Biochemist: The target is nicotinamidase, the enzyme that converts nicotinamide to nicotinic acid, and the binder is a 67-residue minibinder.

The target sequence is: MFLPEKTLIAAFDVDAQKSFTPLCPDELPVPGGHEIVAELNAQAGLAACRLGSKDAHSPMAIWRATAQTPMLTPLDAAQADLHWNMHCVPGTPGFELLDGLPAPVDYDFFVWKGVEPDMHPYGACYHDLQERRSTGVIEFLRARGITTVIVGGLALDYCVKTTALQLRRAGLDVVINLAACRAIAPQSAASAMVELAQAGVRNVADASCLAPARA

The starting design is: MTENELEAVFMLVVWMLRRKHGEGITLEDLGLDRDELEERYKEILKEDPDMTVEELVDEFDEIAKEN

This is the structural model for those sequences.
């Protein structure tokens, strides 16, 4: 797959946090989630700028899973759809980016999402599930003249999928780097790949499949 | 499924297969040709359209063992 000029490309590290890996077995561990760092760094080398996101949740979140309302139980709320194990609480080890990634200050643009206790957004372009309050990601990309975003992170079937769909709806070309992603479950990963294809999001096996623009 | 949707799911199944065998493993390392594998994938789905991605990974792994 040939890329446009590097100045038109951004790389996006979605929620590459310890909470989504076997390092945090009691939170929301994604199988193999800790293995994505090298590919996230590789895809960033193809881009003119690098964006990142973090889930950042209150311990008082209304969507917190309990024995009575276990993980993935539906929730009837305006800004949260499912119960999840508590994860990515600021000040906990799970909130931290994976070792080997840049510090958040060294990204060109970095956002938190999901801070309000009544909200559980998936995508990084909005603070809320109903997509009413922008994080500024789309605005930043447009101001930089970005036309193509290479996306990786955790999880393929939720936050990565939703971020890619948000970027695609904003008129950006989007490429998922599968080697830079891990999925929560095979069935939701399969459903996500179908939804992404329907929206015109492309994917590659790894960053080596992406060729720089020809002179 | 459209051709693009079939391709997207094929890429996922290949990715899951490669990860099962280890970091950096290619289809060529498993003795598999991508075009032949994709033809077989479409034949399998034509015969059993309800096959899951996990079942497809197992089918591909059996094909790899034949090589």
């Amino acid at each position: 797959m040939f890329l446009p000029e590097k100045t038109l490309i951004a790389a996006f590290d979605v929620d590459a946090q310890k909470s989504f890996t076997p390092l945090c077995p009691d939170e929301l561990p994604v199988p193999g989630g800790h293995e994505i760092v090298a590919e996230l760094n590789a895809q960033a080398g193809l881009a003119a700028c690098r964006l990142g996101s973090k889930d950042a949740h209150s311990p008082m979140a209304i969507w917190r899973a309990t024995a009575q309302t276990p993980m993935l139980t539906p929730l009837d709320a305006a800004q949260a759809d499912l119960h999840w194990n508590m994860h990515c609480v600021p000040g906990t080890p799970g909130f931290e980016l994976l070792d080997g990634l840049p510090a958040p200050v060294d990204y060109d643009f970095f956002v938190w999402k999901g801070v309000e206790p009544d909200m559980h957004p998936y995508g990084a372009c909005y603070h809320d599930l109903q997509e009413r309050r922008s994080t500024g990601v789309i605005e930043f990309l447009r101001a930089r003249g970005i036309t193509t975003v290479i996306v990786g992170g955790l999880a393929l079937d939720y936050c990565v999928k939703t971020t890619a769909l948000q970027l695609r709806r904003a008129g950006l070309d989007v490429v998922i780097n599968l080697a830079a992603c891990r999925a929560i479950a095979p069935q939701s990963a399969a459903s996500a790949m179908v939804e992404l294809a329907q929206a015109g999001v492309r994917n590659v096996a790894d960053a080596s499949c992406l060729a720089p623009a020809r002179a | 499924m459209t051709e693009n949707e079939l391709e997207a799911v094929f890429m996922l199944v290949v990715w899951m297969l490669r990860r099962k065998h280890g970091e950096g493993i290619t289809l060529e390392d498993l003795g598999l040709d991508r075009d032949e594998l994709e033809e077989r994938y479409k034949e399998i789905l034509k015969e059993d359209p309800d096959m899951t991605v996990e079942e497809l990974v197992d089918e591909f792994d059996e094909i790899a063992k034949e090589n």

Where is the site?

Structural biologist: It centres on the target helix carrying P186, A189, A190, M193, V194 and Q198. Around that lie the target's loop residues L178, A179 and R182, its strand residues N203 and V204, and E35 on another helix. All the structures and binding effects we discuss are computed, not measured.

Biochemist: The first trial is M1->F/E5->K. The binder's M1 grazes target V194, while E5, in its first helix, rests against V194 and hydrogen-bonds to Q198. Would these mutations disrupt binding?

Structural biologist: Yes, predicted binding is severely disrupted, and no reliable pose emerges. Reversing the charge at position 5 may spoil the contact with Q198, but the two mutations' effects cannot be separated.

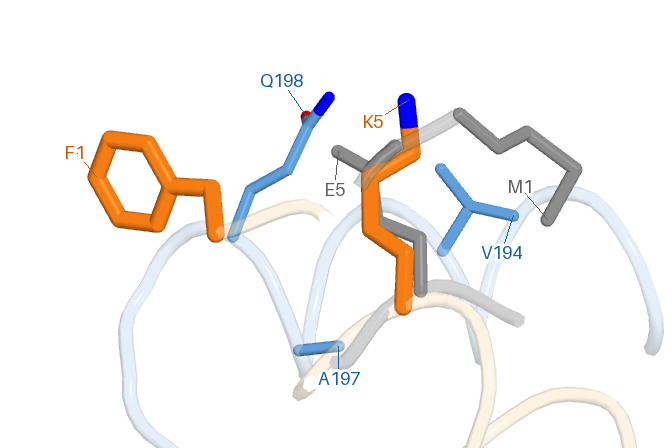
Close-up of M1->F/E5->K near target V194, A197 and Q198, with old side chains gray, new ones orange and target residues blue. Here and below, any dashes link polar atoms that lie close in one sampled model; the text follows the consensus of the predictions, so the two can differ.

Biochemist: In the binder's first helix, M11 touches target V204 and A205, and R19 forms a salt bridge with target E35 while lying against R182. True or false: M11->W/R19->K binds less tightly than the starting design.

Structural biologist: True, it is predicted to bind far less tightly, with no convincing placement. Tryptophan may be too bulky, or lysine may reach E35 less well.

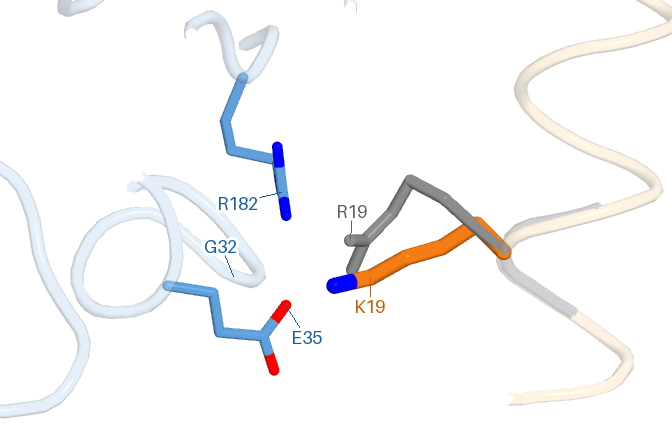
R19->K is shown with target G32, E35 and R182.

Biochemist: Binder E3 has no lasting target contact, whereas W15 lies against target L178 and R182 and hydrogen-bonds to the L178 backbone. Does E3->D/W15->F compromise recognition?

Structural biologist: No, predicted recognition improves, and this becomes the baseline. D3 also lacks a steady partner. F15 gives up the hydrogen bond but keeps L178 and R182 and adds A179. The smaller ring probably fits this target loop better, although neither mutation is tested alone.

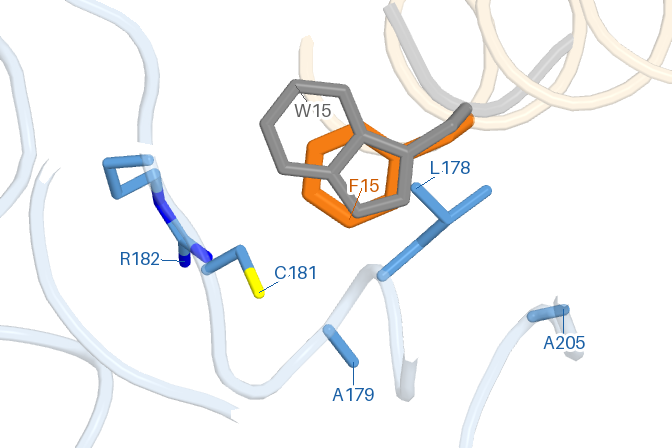
W15->F is shown among target L178, A179, C181, R182 and A205.

Biochemist: Binder V9 skims target A190, M193 and V194, and L12 nestles against A189, A190 and M193. Is V9->F/L12->M an upgrade?

Structural biologist: No, a large predicted downgrade, without a dependable pose. The helices may lie too close to admit phenylalanine, or flexible methionine may fit less snugly than leucine.

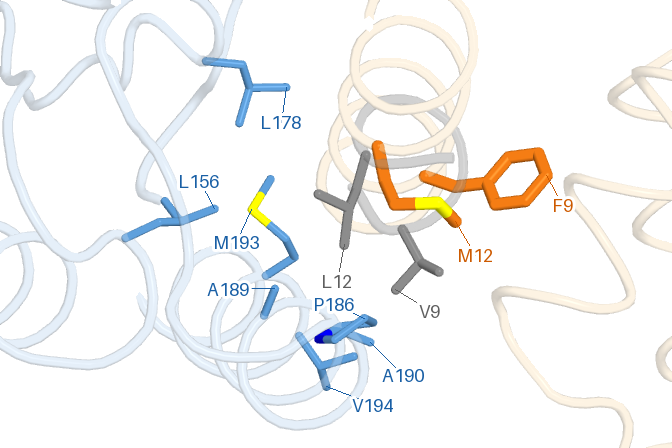
V9->F/L12->M is shown with target residues including A189, A190, M193 and V194.

Biochemist: Binder E5 contacts target V194 and Q198, while E23, in a binder loop, has no regular partner. Is E5->Q/E23->L favourable for binding?

Structural biologist: No, it is predicted to be unfavourable. The binder adopts a different pose, where Q5 makes no steady contact and L23 meets target S134, G136 and E139. A weakened anchor and a new exposed hydrophobic side chain may together encourage the shift.

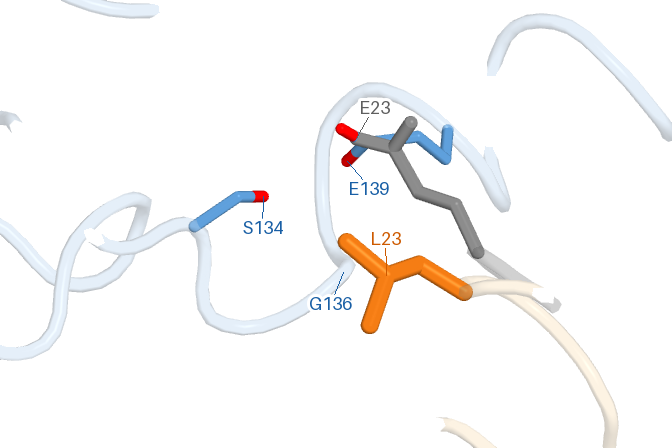
E23->L is shown with target S134, G136 and E139.

Biochemist: Binder E5 hydrogen-bonds to target Q198, and R19 pairs with target E35 near the positive R182. Does E5->Q/R19->E weaken or strengthen the association?

Structural biologist: It weakens the modelled association. Q5 keeps V194 but loses Q198. E19 forms a salt bridge with R182 while sitting near the negative E35, and binder M11 loses target N203 and V204. The lost contacts could explain the decline, but this pair alone cannot assign blame.

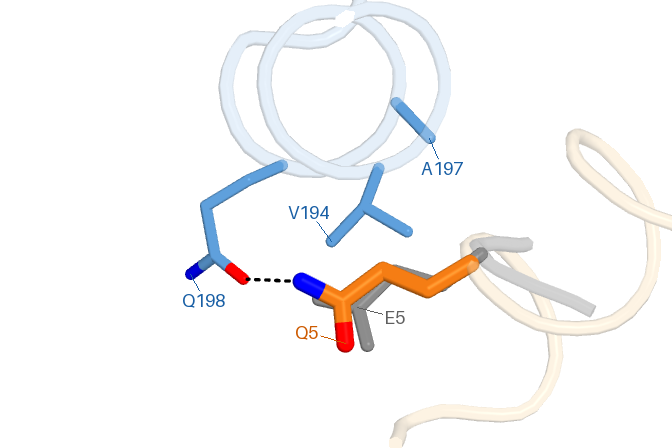
E5->Q is shown with target V194, A197 and Q198.

Biochemist: Would E5->Q alone, changing the binder's partner for target V194 and Q198, disrupt binding?

Structural biologist: Yes, computed binding is badly disrupted, with no trustworthy pose. Glutamine is nearly the size of glutamate, so the carboxylate seems to matter, perhaps as a stronger hydrogen-bond acceptor for Q198.

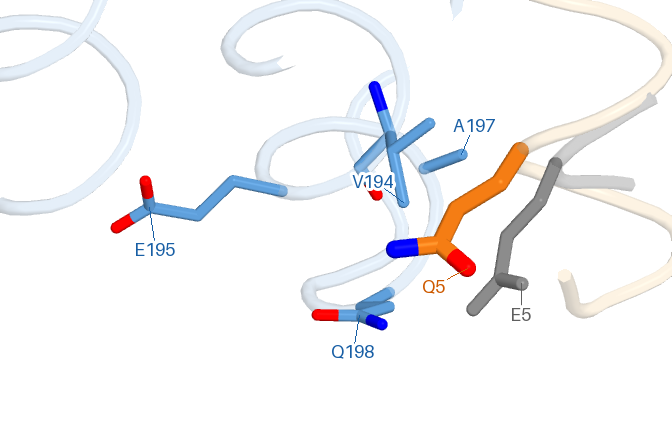
E5->Q is shown beside target V194, E195, A197 and Q198.

Biochemist: In the baseline, binder M11 leans on target N203 and V204, and E5 on V194 and Q198. True or false: E5->Q/M11->Q binds less tightly.

Structural biologist: True, predicted binding is much weaker, and the placement is uncertain. E5->Q does comparable harm alone, so this says little about a polar residue at position 11.

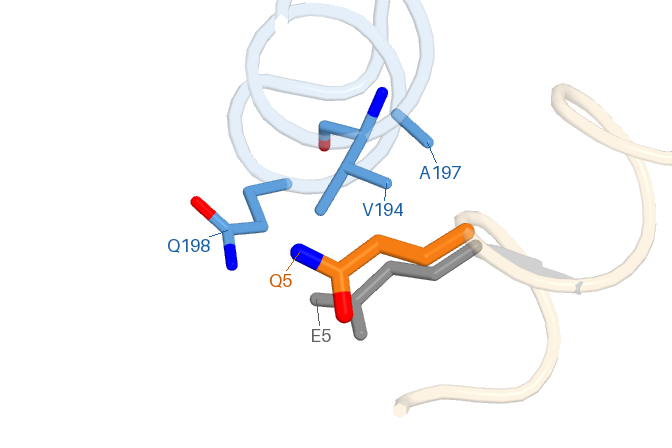
The E5->Q mutation is shown near target V194, A197 and Q198.

Biochemist: E54, in the binder's third helix, sits against target P186. Does E54->Q compromise recognition?

Structural biologist: Yes, predicted recognition is heavily compromised, and no clear pose remains. The contact with an uncharged proline does not explain why losing the charge costs so much.

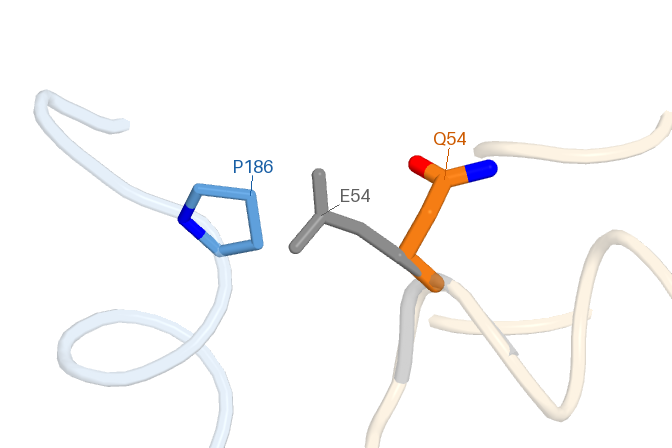
E54->Q is shown with target P186.

Biochemist: A8, in the binder's first helix, touches target M193. Is A8->T an upgrade?

Structural biologist: No, a steep downgrade in the predictions, with no secure placement. Threonine's branched side chain probably crowds a close approach between the helices, and it also favours helix formation less than alanine does.

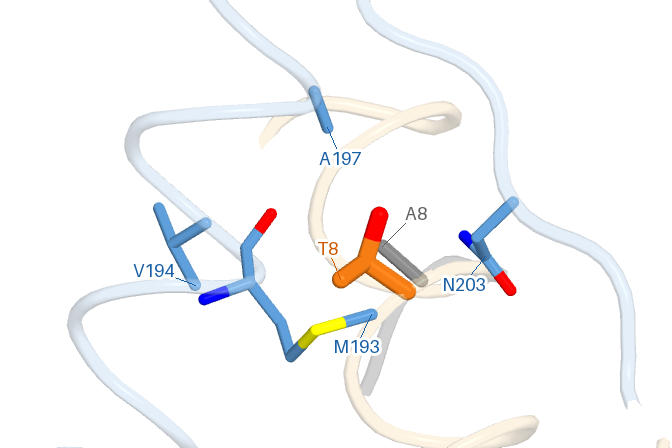
A8->T is shown with target M193, V194, A197 and N203.

Biochemist: Binder E5 meets target V194 and Q198, and L12 covers A189, A190 and M193. Is E5->W/L12->I a favourable change?

Structural biologist: No, it is computed to be strongly unfavourable, leaving the pose unresolved. Tryptophan removes the carboxylate, and isoleucine branches closer to the backbone than leucine. Either could spoil the fit.

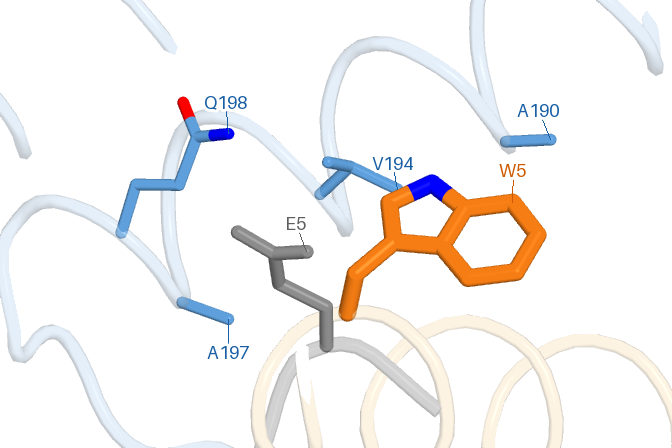
E5->W is shown with target A190, V194, A197 and Q198.

Biochemist: Binder R19 still bridges to target E35, close to the like charge of R182. Does R19->E by itself weaken or strengthen the association?

Structural biologist: It greatly strengthens the predicted association and joins the baseline. E19 makes a salt bridge with R182, though it now lies near the like charge of E35. Each version has one attraction and one repulsion, so R182 appears to be the more influential neighbour. The earlier decline with E5->Q/R19->E therefore seems to come from E5->Q.

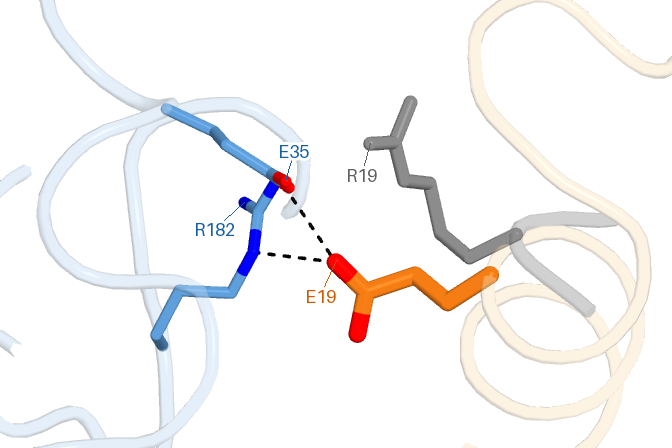
R19->E is shown with target E35 and R182.

Biochemist: Binder M1 brushes target V194, and E54 rests on P186. Would M1->A/E54->P disrupt binding relative to this new baseline?

Structural biologist: Yes, predicted binding falls sharply. A1 has no steady contact, while P54 still touches P186, so the contacts explain little. Proline may disturb the third helix, or the missing charge may matter, as E54->Q suggests, but M1->A could contribute too.

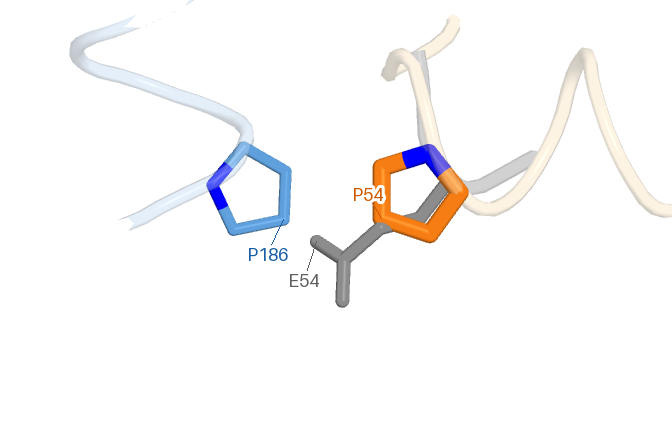
E54->P is shown with target P186.

Biochemist: Binder E5 engages target V194 and Q198, and A8 faces M193. True or false: E5->Y/A8->I binds less tightly than the baseline.

Structural biologist: True, it is expected to bind far less tightly, and it has no credible pose. Losing the carboxylate and crowding M193 are both plausible causes.

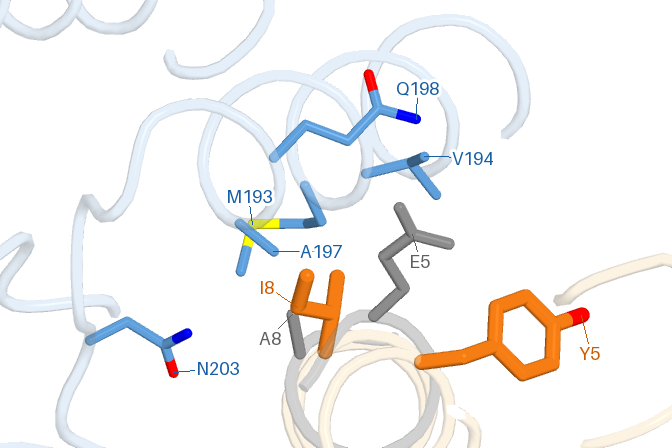
E5->Y/A8->I is shown with target M193, V194, A197, Q198 and N203.

Biochemist: Does E5->Y alone, replacing the binder's hydrogen-bond partner for target Q198, compromise recognition?

Structural biologist: Yes, modelled recognition suffers greatly even with A8 intact, and the pose is again uncertain. Tyrosine can form hydrogen bonds, but its bulky, neutral side chain apparently cannot stand in for glutamate.

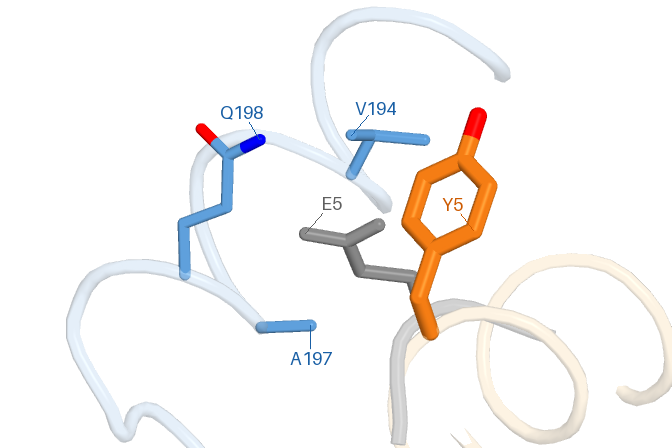
E5->Y is shown with target V194, A197 and Q198.

Biochemist: Binder A8 contacts target M193, and V9 lightly touches A190, M193 and V194. Is A8->H/V9->Y an upgrade?

Structural biologist: No, a major predicted downgrade, with no well-defined placement. The rings may hold the helices apart, though their separate effects are unknown.

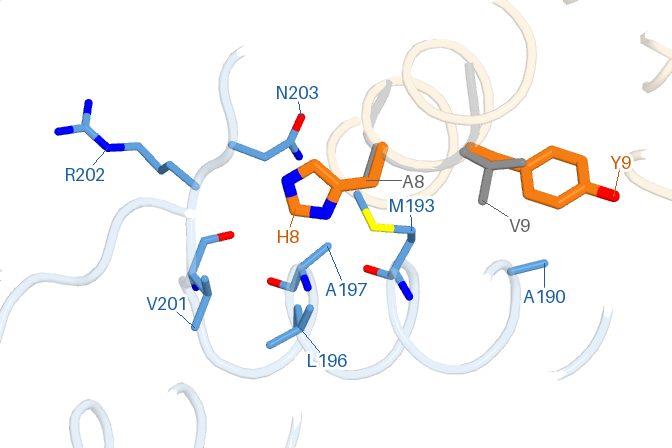
A8->H/V9->Y is shown with target residues including A190, M193, A197 and N203.

Biochemist: Binder A8 and L12 share target M193, and L12 also reaches A189 and A190. Is A8->N/L12->K favourable?

Structural biologist: No, it is predicted to be highly unfavourable, and no reliable pose appears. Burying an amide and a charge against this nonpolar patch probably means shedding water with little in return.

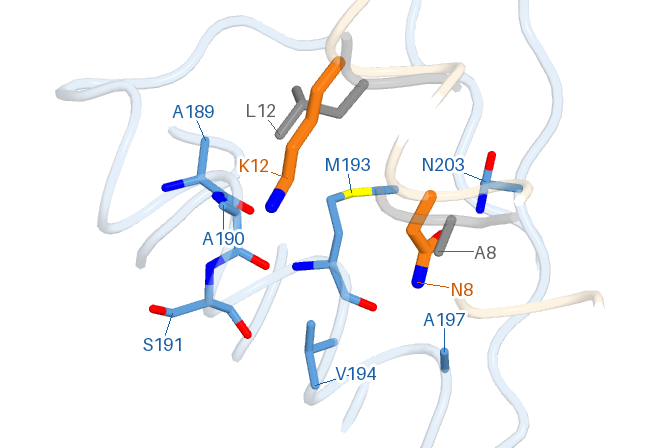
A8->N/L12->K is shown with target residues including A189, A190, M193 and V194.

Biochemist: Which design comes out best overall?

Structural biologist: The one carrying E3->D/W15->F/R19->E. It is predicted to bind far better than the starting design, and its interface is modelled with confidence.

Its sequence is: MTDNELEAVFMLVVFMLREKHGEGITLEDLGLDRDELEERYKEILKEDPDMTVEELVDEFDEIAKEN

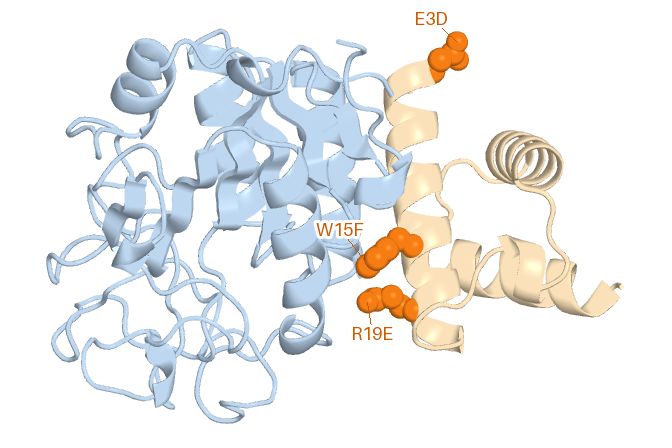
The whole final complex is shown with the target pale blue, the binder pale orange and the side chains changed by E3->D/W15->F/R19->E as orange spheres.

Biochemist: What does this target want from a binder?

Structural biologist: The predictions favour a closely fitting nonpolar helix face with a glutamate at each end. Binder E5 hydrogen-bonds to target Q198, and E19 pairs with target R182. Between them, they favour a small A8 against target M193, L12 over A189, A190 and M193, and probably phenylalanine over tryptophan at position 15, beside target L178 and A179. Binder M11 covers target N203, V204 and A205, while binder M16, V53 and E54 gather around target P186. Positions 16 and 53 are untested, and position 54 prefers glutamate to glutamine for reasons that remain unclear.

They argue against replacing binder E5 or E54, enlarging A8, or keeping arginine at position 19. Rings at positions 9 and 11 and substitutes for L12 also look risky, although that evidence comes only from paired mutations.